# Fitting a helical minibinder to an SH3b domain-containing protein

The starting design is an 83-residue minibinder that rests two helices against an SH3b domain-containing protein from Streptomyces. All structures here, and all verdicts on whether binding rises, falls or holds, are computed rather than measured.

Target sequence: MITAPSAGAVTNPKCNLDEPDQTYYKIKTNNVNLRKGPATSYGSLGQLTKGTKFTYYCTKTYPTPVWWYGKVTSGAHKGVTGWVRSDYVTY

Starting design: NLTLKDIINIYKNAKSANEAVRIVYEEIKKQSPENLERLAKDLSEEIEKLKKEAGGKPTEEQQLFIAFLEPILRHVKPLLAAQ

Co-folded model of the target and the binder:
């Protein structure tokens, strides 16, 4: 039996809190690193500028700072998934 | 009408934070714009209060609860803008 993929569910095994609806946000400031993992010890995939659109998928809530996993949907890094500090994201 | 107290109770009674989020998001979709405005204000105030209570080194449980509330507030505001 073939099961259909679940629609709208995007998560990451490092997250411990999932966003059930994909919600649209933007990057709050310039020079925000899009990281490969939920800490500054992970490498950067590039820097995001203020206003870069970001779709939030899930959170690693502890330890602080809190990290959001999501997808960049505008600008030079459009289509790239990665991690940003949640305090650099706004609606 | 969904209240901040209802959201807190959902969190406390759910089997997990992820279940609580799903329940709250379904309820938020049913709310009037007027109630969404009230929720946004109440959530903002509660998050600020919780952060002050936790101080600089929140426990894992405190941080999970704050992290549960923050995306709800951010979700409510875009819903209002979409109205």
């Amino acid at each position: 039996m073939i099961t259909a993929p679940s629609a709208g569910a995007v998560t990451n095994p490092k997250c411990n809190l999932d966003e059930p609806d994909q919600t649209y946000y933007k990057i709050k400031t310039n020079n925000v690193n899009l990281r490969k993992g939920p800490a500054t010890s992970y490498g950067s995939l590039g820097q995001l500028t203020k206003g870069t659109k970001f779709t939030y998928y899930c959170t690693k809530t502890y330890p602080t700072p809190v990290w959001w996993y999501g997808k960049v949907t505008s600008g030079a890094h459009k289509g790239v998934t990665g991690w940003v500090r949640s305090d650099y994201v706004t609606y | 009408n969904l209240t901040l107290k209802d959201i807190i109770n959902i969190y406390k009674n759910a089997k997990s934070a992820n279940e609580a989020v799903r329940i709250v998001y379904e309820e938020i979709k049913k709310q009037s714009p007027e109630n969404l405005e009230r929720l946004a204000k109440d959530l903002s105030e509660e998050i600020e209060k919780l952060k002050k209570e936790a101080g600089g080194k929140p426990t894992e449980e405190q941080q999970l609860f704050i992290a549960f509330l923050e995306p709800i507030l951010r979700h409510v505001k875009p819903l209002l803008a979409a109205q």

Residues belong to the binder unless marked as the target's. Helix 2 follows the target's stretch from Leu17 to Asp21, where acidic side chains sit among nonpolar ones. Helix 4 runs from the target's Thr61 and Tyr62, past its Tyr56 and Trp68, to its Tyr91. Each step modifies the reference, meaning the best design so far, and is compared with it.

## Leu64 and the helix 2 face

Once Leu64Arg is introduced, predicted binding weakens. Leu64 lies against target Thr61, whereas the variant cannot be placed reliably. A long, charged side chain may suit this close contact less well than a nonpolar one.

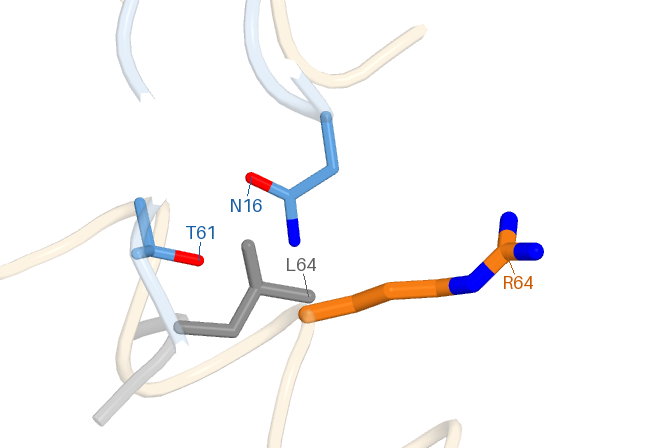
Leu64Arg beside target Asn16 and Thr61, with the old side chain gray, the new one orange and target residues blue. The close-ups each come from a single predicted structure, whose polar contacts are dashed; the text follows the consensus of the predictions, so the two can differ.

The variant with Ala17Val and Tyr25Phe is expected to bind far worse. Ala17 only grazes target Leu17, while Tyr25 hydrogen-bonds to target Glu19 and covers target Pro20. No dependable arrangement emerges for the variant, but phenylalanine lacks the hydroxyl needed for that bond.

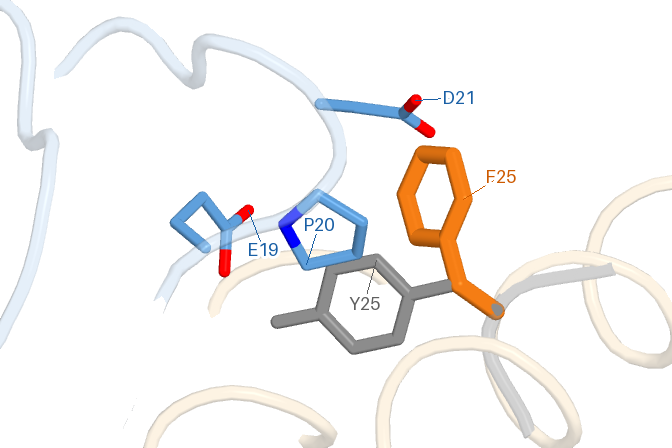
Tyr25Phe laid onto the earlier design's pose, near target Glu19, Pro20 and Asp21.

On its own, Tyr25Phe renders the modelled binder less sticky toward the target. Its placement is again uncertain, yet the ring is retained, which points to the hydroxyl as the useful part. The larger loss in the previous step suggests that Val17 adds a cost there.

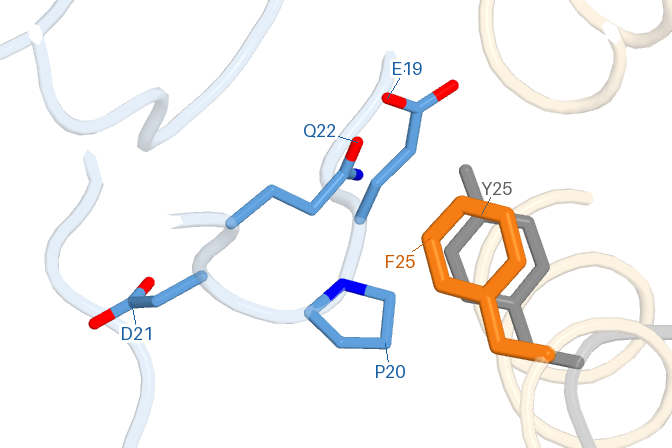
Tyr25Phe beside target Glu19, Pro20, Asp21 and Gln22.

Next to the reference, the variant with Val21Leu and Ala67Asp is predicted to bind worse. Val21 touches target Leu17 and Pro20, and Ala67 touches target Thr61. Leucine might crowd the interface, or aspartate might bury a charge; the variant yields no trustworthy structure to distinguish these possibilities.

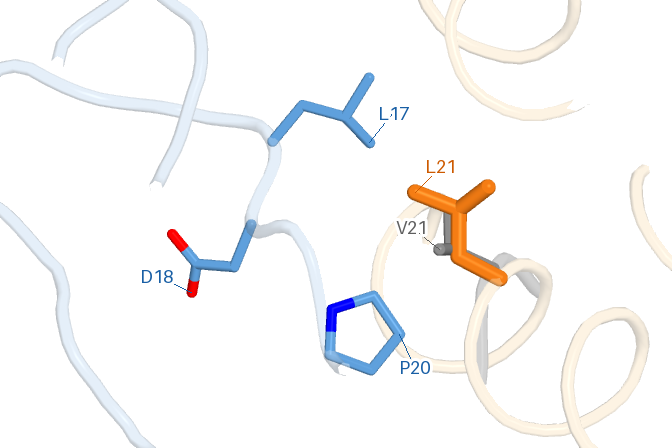
Val21Leu laid onto the earlier design's pose, near target Leu17, Asp18 and Pro20.

## The loop around target Tyr62

The computed binding outcome for Gln63Glu, against the reference, is a loss. Gln63 nestles among target Tyr62, Thr64 and Val66. Glutamate has nearly the same shape, so its charge or missing hydrogen-bond donor is the likely problem, although its contacts remain unresolved.

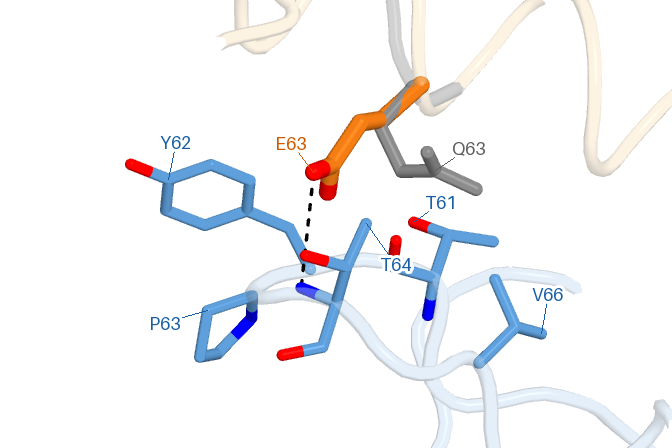
Gln63Glu beside target Thr61, Tyr62, Thr64 and Val66.

With Glu60Met in place, the design becomes a weaker binder in the prediction. Glu60 leans on target Tyr62. Methionine often suits an aromatic neighbor, but this variant finds no convincing placement, and the contacts leave the loss unexplained. The starting design is still the reference.

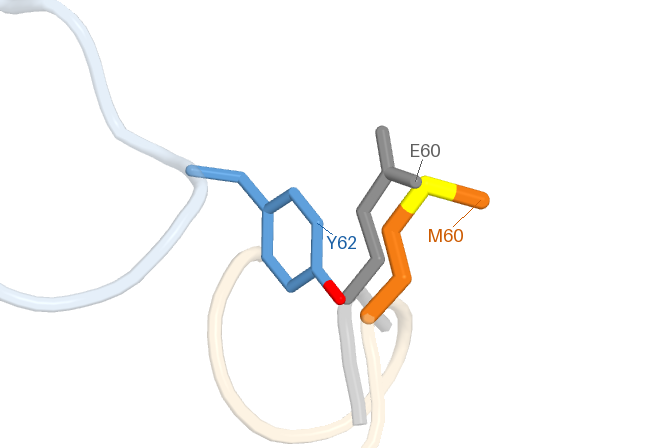
Glu60Met beside target Tyr62.

## Where both helices meet target Leu17 to Asp21

The variant with Val21Ala and Pro71Met is expected to bind far better. Ala21 keeps the contact with target Pro20 but gives up target Leu17. Where Pro71 rests on target Tyr56, Met71 reaches target Leu17, Asp18 and Pro20. Elsewhere, Tyr25 gains target Asp21, Gln63 gains target Thr61, and Leu64 gains target Leu17.

Plausibly, the smaller alanine makes room for methionine, and removing proline may also steady helix 4. Neither replacement can be credited separately, and both enter the new reference.

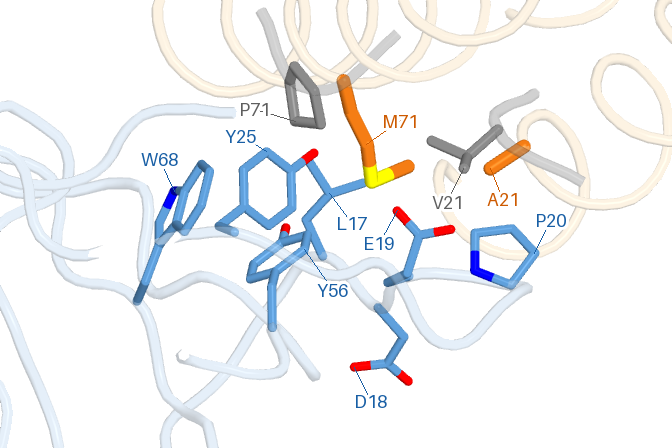
Pro71Met and Val21Ala among target Leu17, Asp18, Pro20 and Tyr56.

Together, Arg22Met and Met71Lys render the modelled binder far less sticky. Met22 preserves the contact with target Pro20. Lys71 still touches target Leu17, bonds to the backbone of target Asp18 and forms a salt bridge with target Glu19. However, positions 21 and 71 both lose target Pro20, and Tyr25 and Leu64 lose their recent gains. The new polar bonds apparently cannot repay the lost packing.

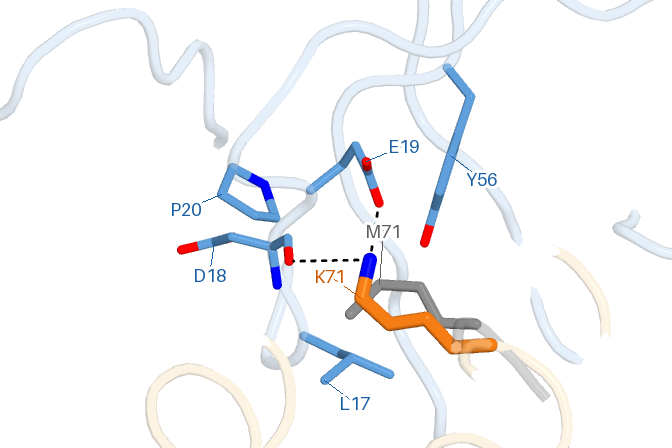
Met71Lys beside target Leu17, Asp18, Glu19 and Pro20.

Compared with the reference, the variant with Arg22Leu and Ala67Lys is predicted to bind far worse. Leu22 fails to keep arginine's hold on target Pro20, and position 67 trades target Thr61 for target Trp68. The binder shifts, separating Ala21 from target Pro20 and Tyr25 from target Asp21. Lysine may be too long here, though either replacement could be responsible.

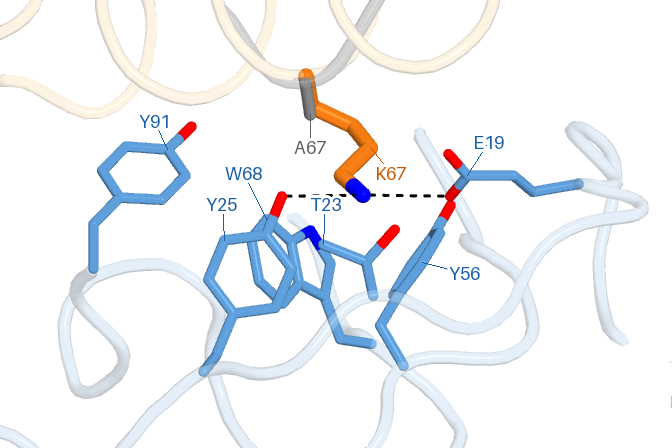
Ala67Lys near target Tyr56 and Trp68, with the old binder laid onto the new pose.

For Met71Arg, the computed outcome against the reference is a large loss. Methionine's fit against target Leu17, Asp18 and Pro20 gives way to an uncertain arrangement. This single replacement suggests that the site prefers a nonpolar side chain, despite the acidic residues nearby.

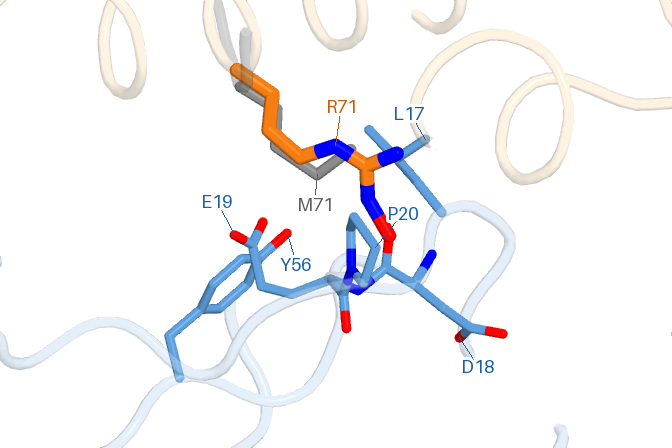
Met71Arg beside target Leu17, Asp18, Glu19 and Pro20.

Once Ala17Val and Met71Asn are introduced, predicted binding becomes far weaker. Val17 sits more closely against target Leu17, but Asn71 only skims the surface. Ala21, Tyr25 and Leu64 also lose contacts. Asparagine is probably too short and polar to stand in for methionine.

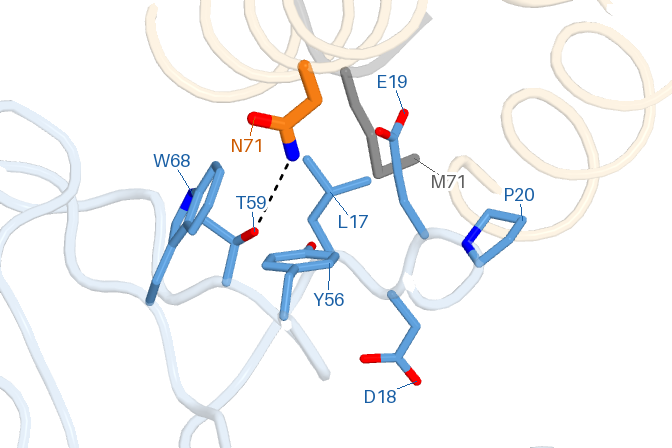
Met71Asn among target Leu17, Glu19, Tyr56, Thr59 and Trp68.

The variant with Phe68Ile and Met71Arg is expected to bind far worse. Phe68 merely brushes target Leu17, whereas Ile68 engages it and target Ile2. Arg71 forms a salt bridge with target Glu19 and hydrogen bonds to target Tyr56 and the target's Asp18 backbone. The binder moves: Arg74 gains a backbone bond to target Ser86, but Asn18 loses its own to target Asp18, and Gln63 leaves target Thr61. Attractive new contacts can thus accompany a poorer overall fit.

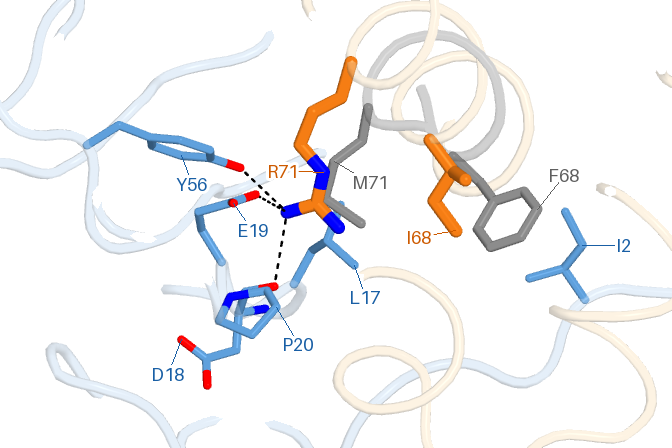
Met71Arg and Phe68Ile among target Ile2, Leu17, Asp18, Glu19 and Tyr56.

Ala17Leu with Asn18Phe leaves the modelled binder much less sticky. Leu17 meets the target's own Leu17, and Phe18 spreads over target Asp18, Glu19 and Pro20. Gone are asparagine's hydrogen bonds to the side chain and backbone of target Asp18, along with some packing by Leu64 and Met71. Added bulk seems a poor substitute for those directional bonds.

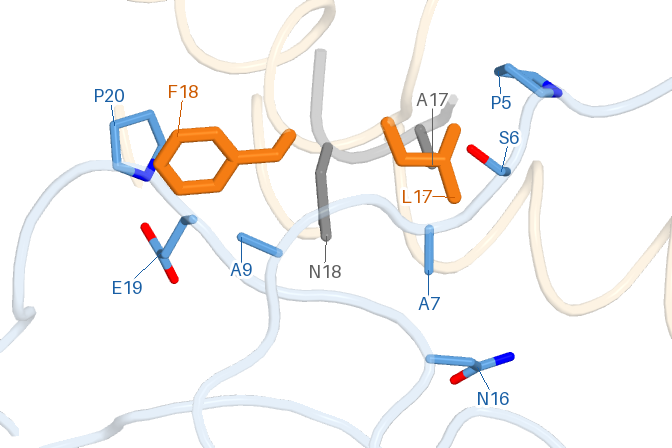
Asn18Phe and Ala17Leu near target Asn16, Glu19 and Pro20, with the old binder laid onto the new pose.

Next to the reference, the variant with Tyr25Glu and His75Tyr is predicted to bind far worse. Tyr25 lies across target Glu19, Pro20 and Asp21, while His75 hardly reaches target Asp21. The variant has no reliable placement, but repulsion between Glu25 and the acidic loop is a reasonable suspect.

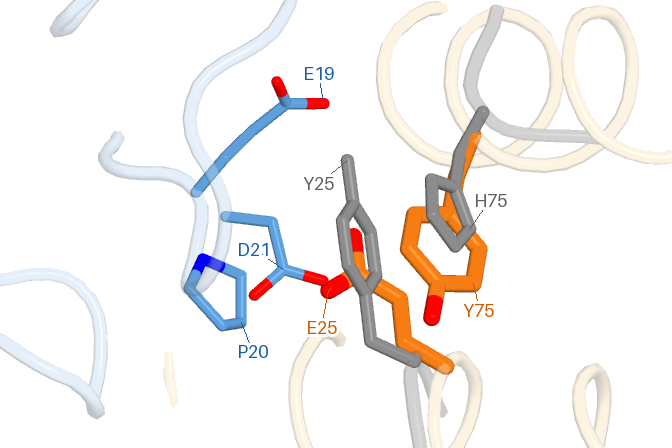
Tyr25Glu and His75Tyr beside target Glu19, Pro20 and Asp21.

## Along helix 4

The computed outcome for Ala67Val, measured against the reference, is a gain in binding. Valine keeps target Thr61 and also reaches target Leu17. Phe68 settles onto that leucine as Leu64 leaves it, and Gln63 gains a hydrogen bond to the backbone of target Thr61. A modest nonpolar enlargement appears to fill spare room without the charge of aspartate or lysine. Val67 joins the reference.

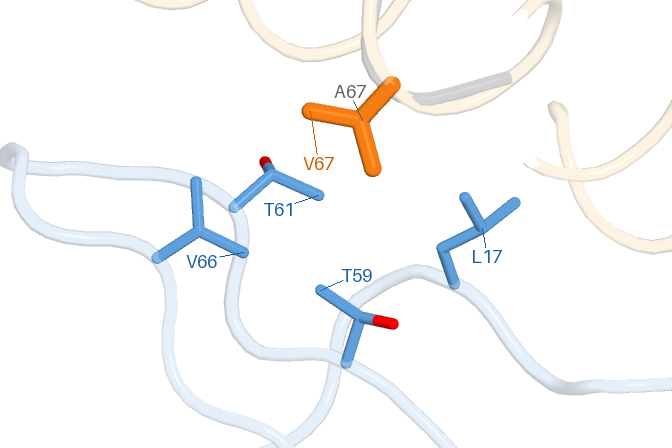
Ala67Val among target Leu17, Thr59, Thr61 and Val66.

Once His75Arg and Pro78Ile are introduced, predicted binding tightens. Arg75 stays peripheral, just grazing target Asp21 and Thr23. Ile78 presses against target Tyr91, which proline only brushes in the reference, although Arg74 loses a backbone hydrogen bond to that tyrosine. Better packing there may explain the gain, but the replacements are not tested apart. Both are carried forward.

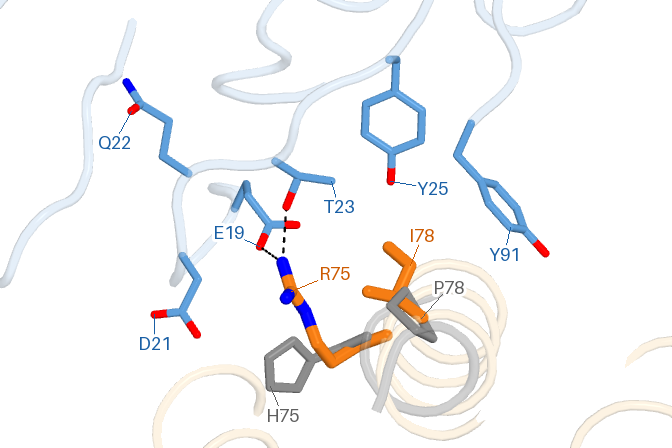
His75Arg and Pro78Ile near target Asp21, Thr23 and Tyr91.

The variant with Ala17Val and Gln63Thr is expected to bind worse. Thr63 still touches target Thr61 and Tyr62 but loses glutamine's backbone hydrogen bond, presumably for lack of reach. Val17 gains contact with target Leu17 while Phe68 loses it. Either change could matter, and neither is kept.

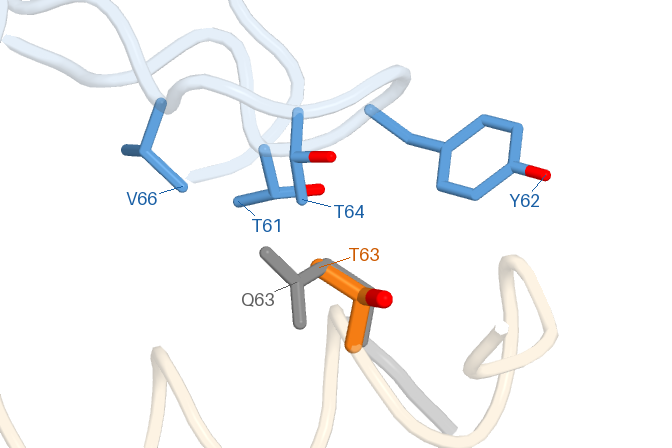
Gln63Thr beside target Thr61, Tyr62, Thr64 and Val66.

## The whole interface

The best design carries Val21Ala, Ala67Val, Pro71Met, His75Arg and Pro78Ile. It is predicted to bind far better than the start, with a confidently modelled interface.

Final design: NLTLKDIINIYKNAKSANEAARIVYEEIKKQSPENLERLAKDLSEEIEKLKKEAGGKPTEEQQLFIVFLEMILRRVKILLAAQ

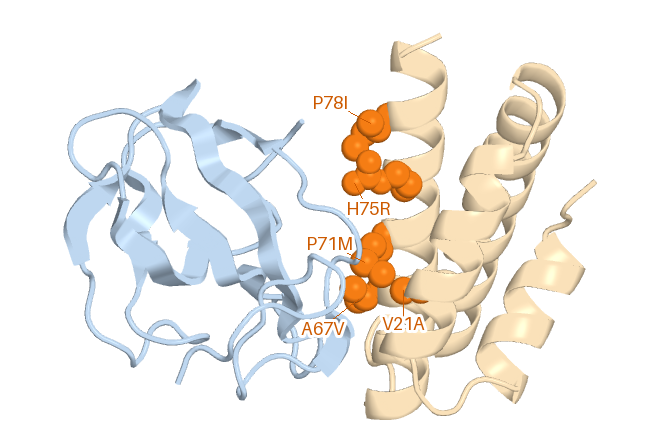
The final complex, with the target pale blue, the binder pale orange and side chains that differ from the start as orange spheres.

The predictions favor a nonpolar center over target Leu17 and Pro20: flexible Met71 paired with small Ala21, and compact Val67 beside Phe68. They also favor Ile78 against target Tyr91, in combination with Arg75.

Around that center, they favor side chains that can hydrogen-bond: Asn18 to target Asp18, Tyr25 to target Glu19, and Gln63 to the backbone of target Thr61. Glu60 and Leu64 fare better than the replacements tried.

The predictions disfavor charged or short polar residues at 71 and removal of the hydroxyl at 25. On evidence from paired replacements only, they also discourage charge at 67, bulk at 17 and replacing Arg22. Although this part of the target is acidic, they reward close nonpolar packing at its center over added salt bridges.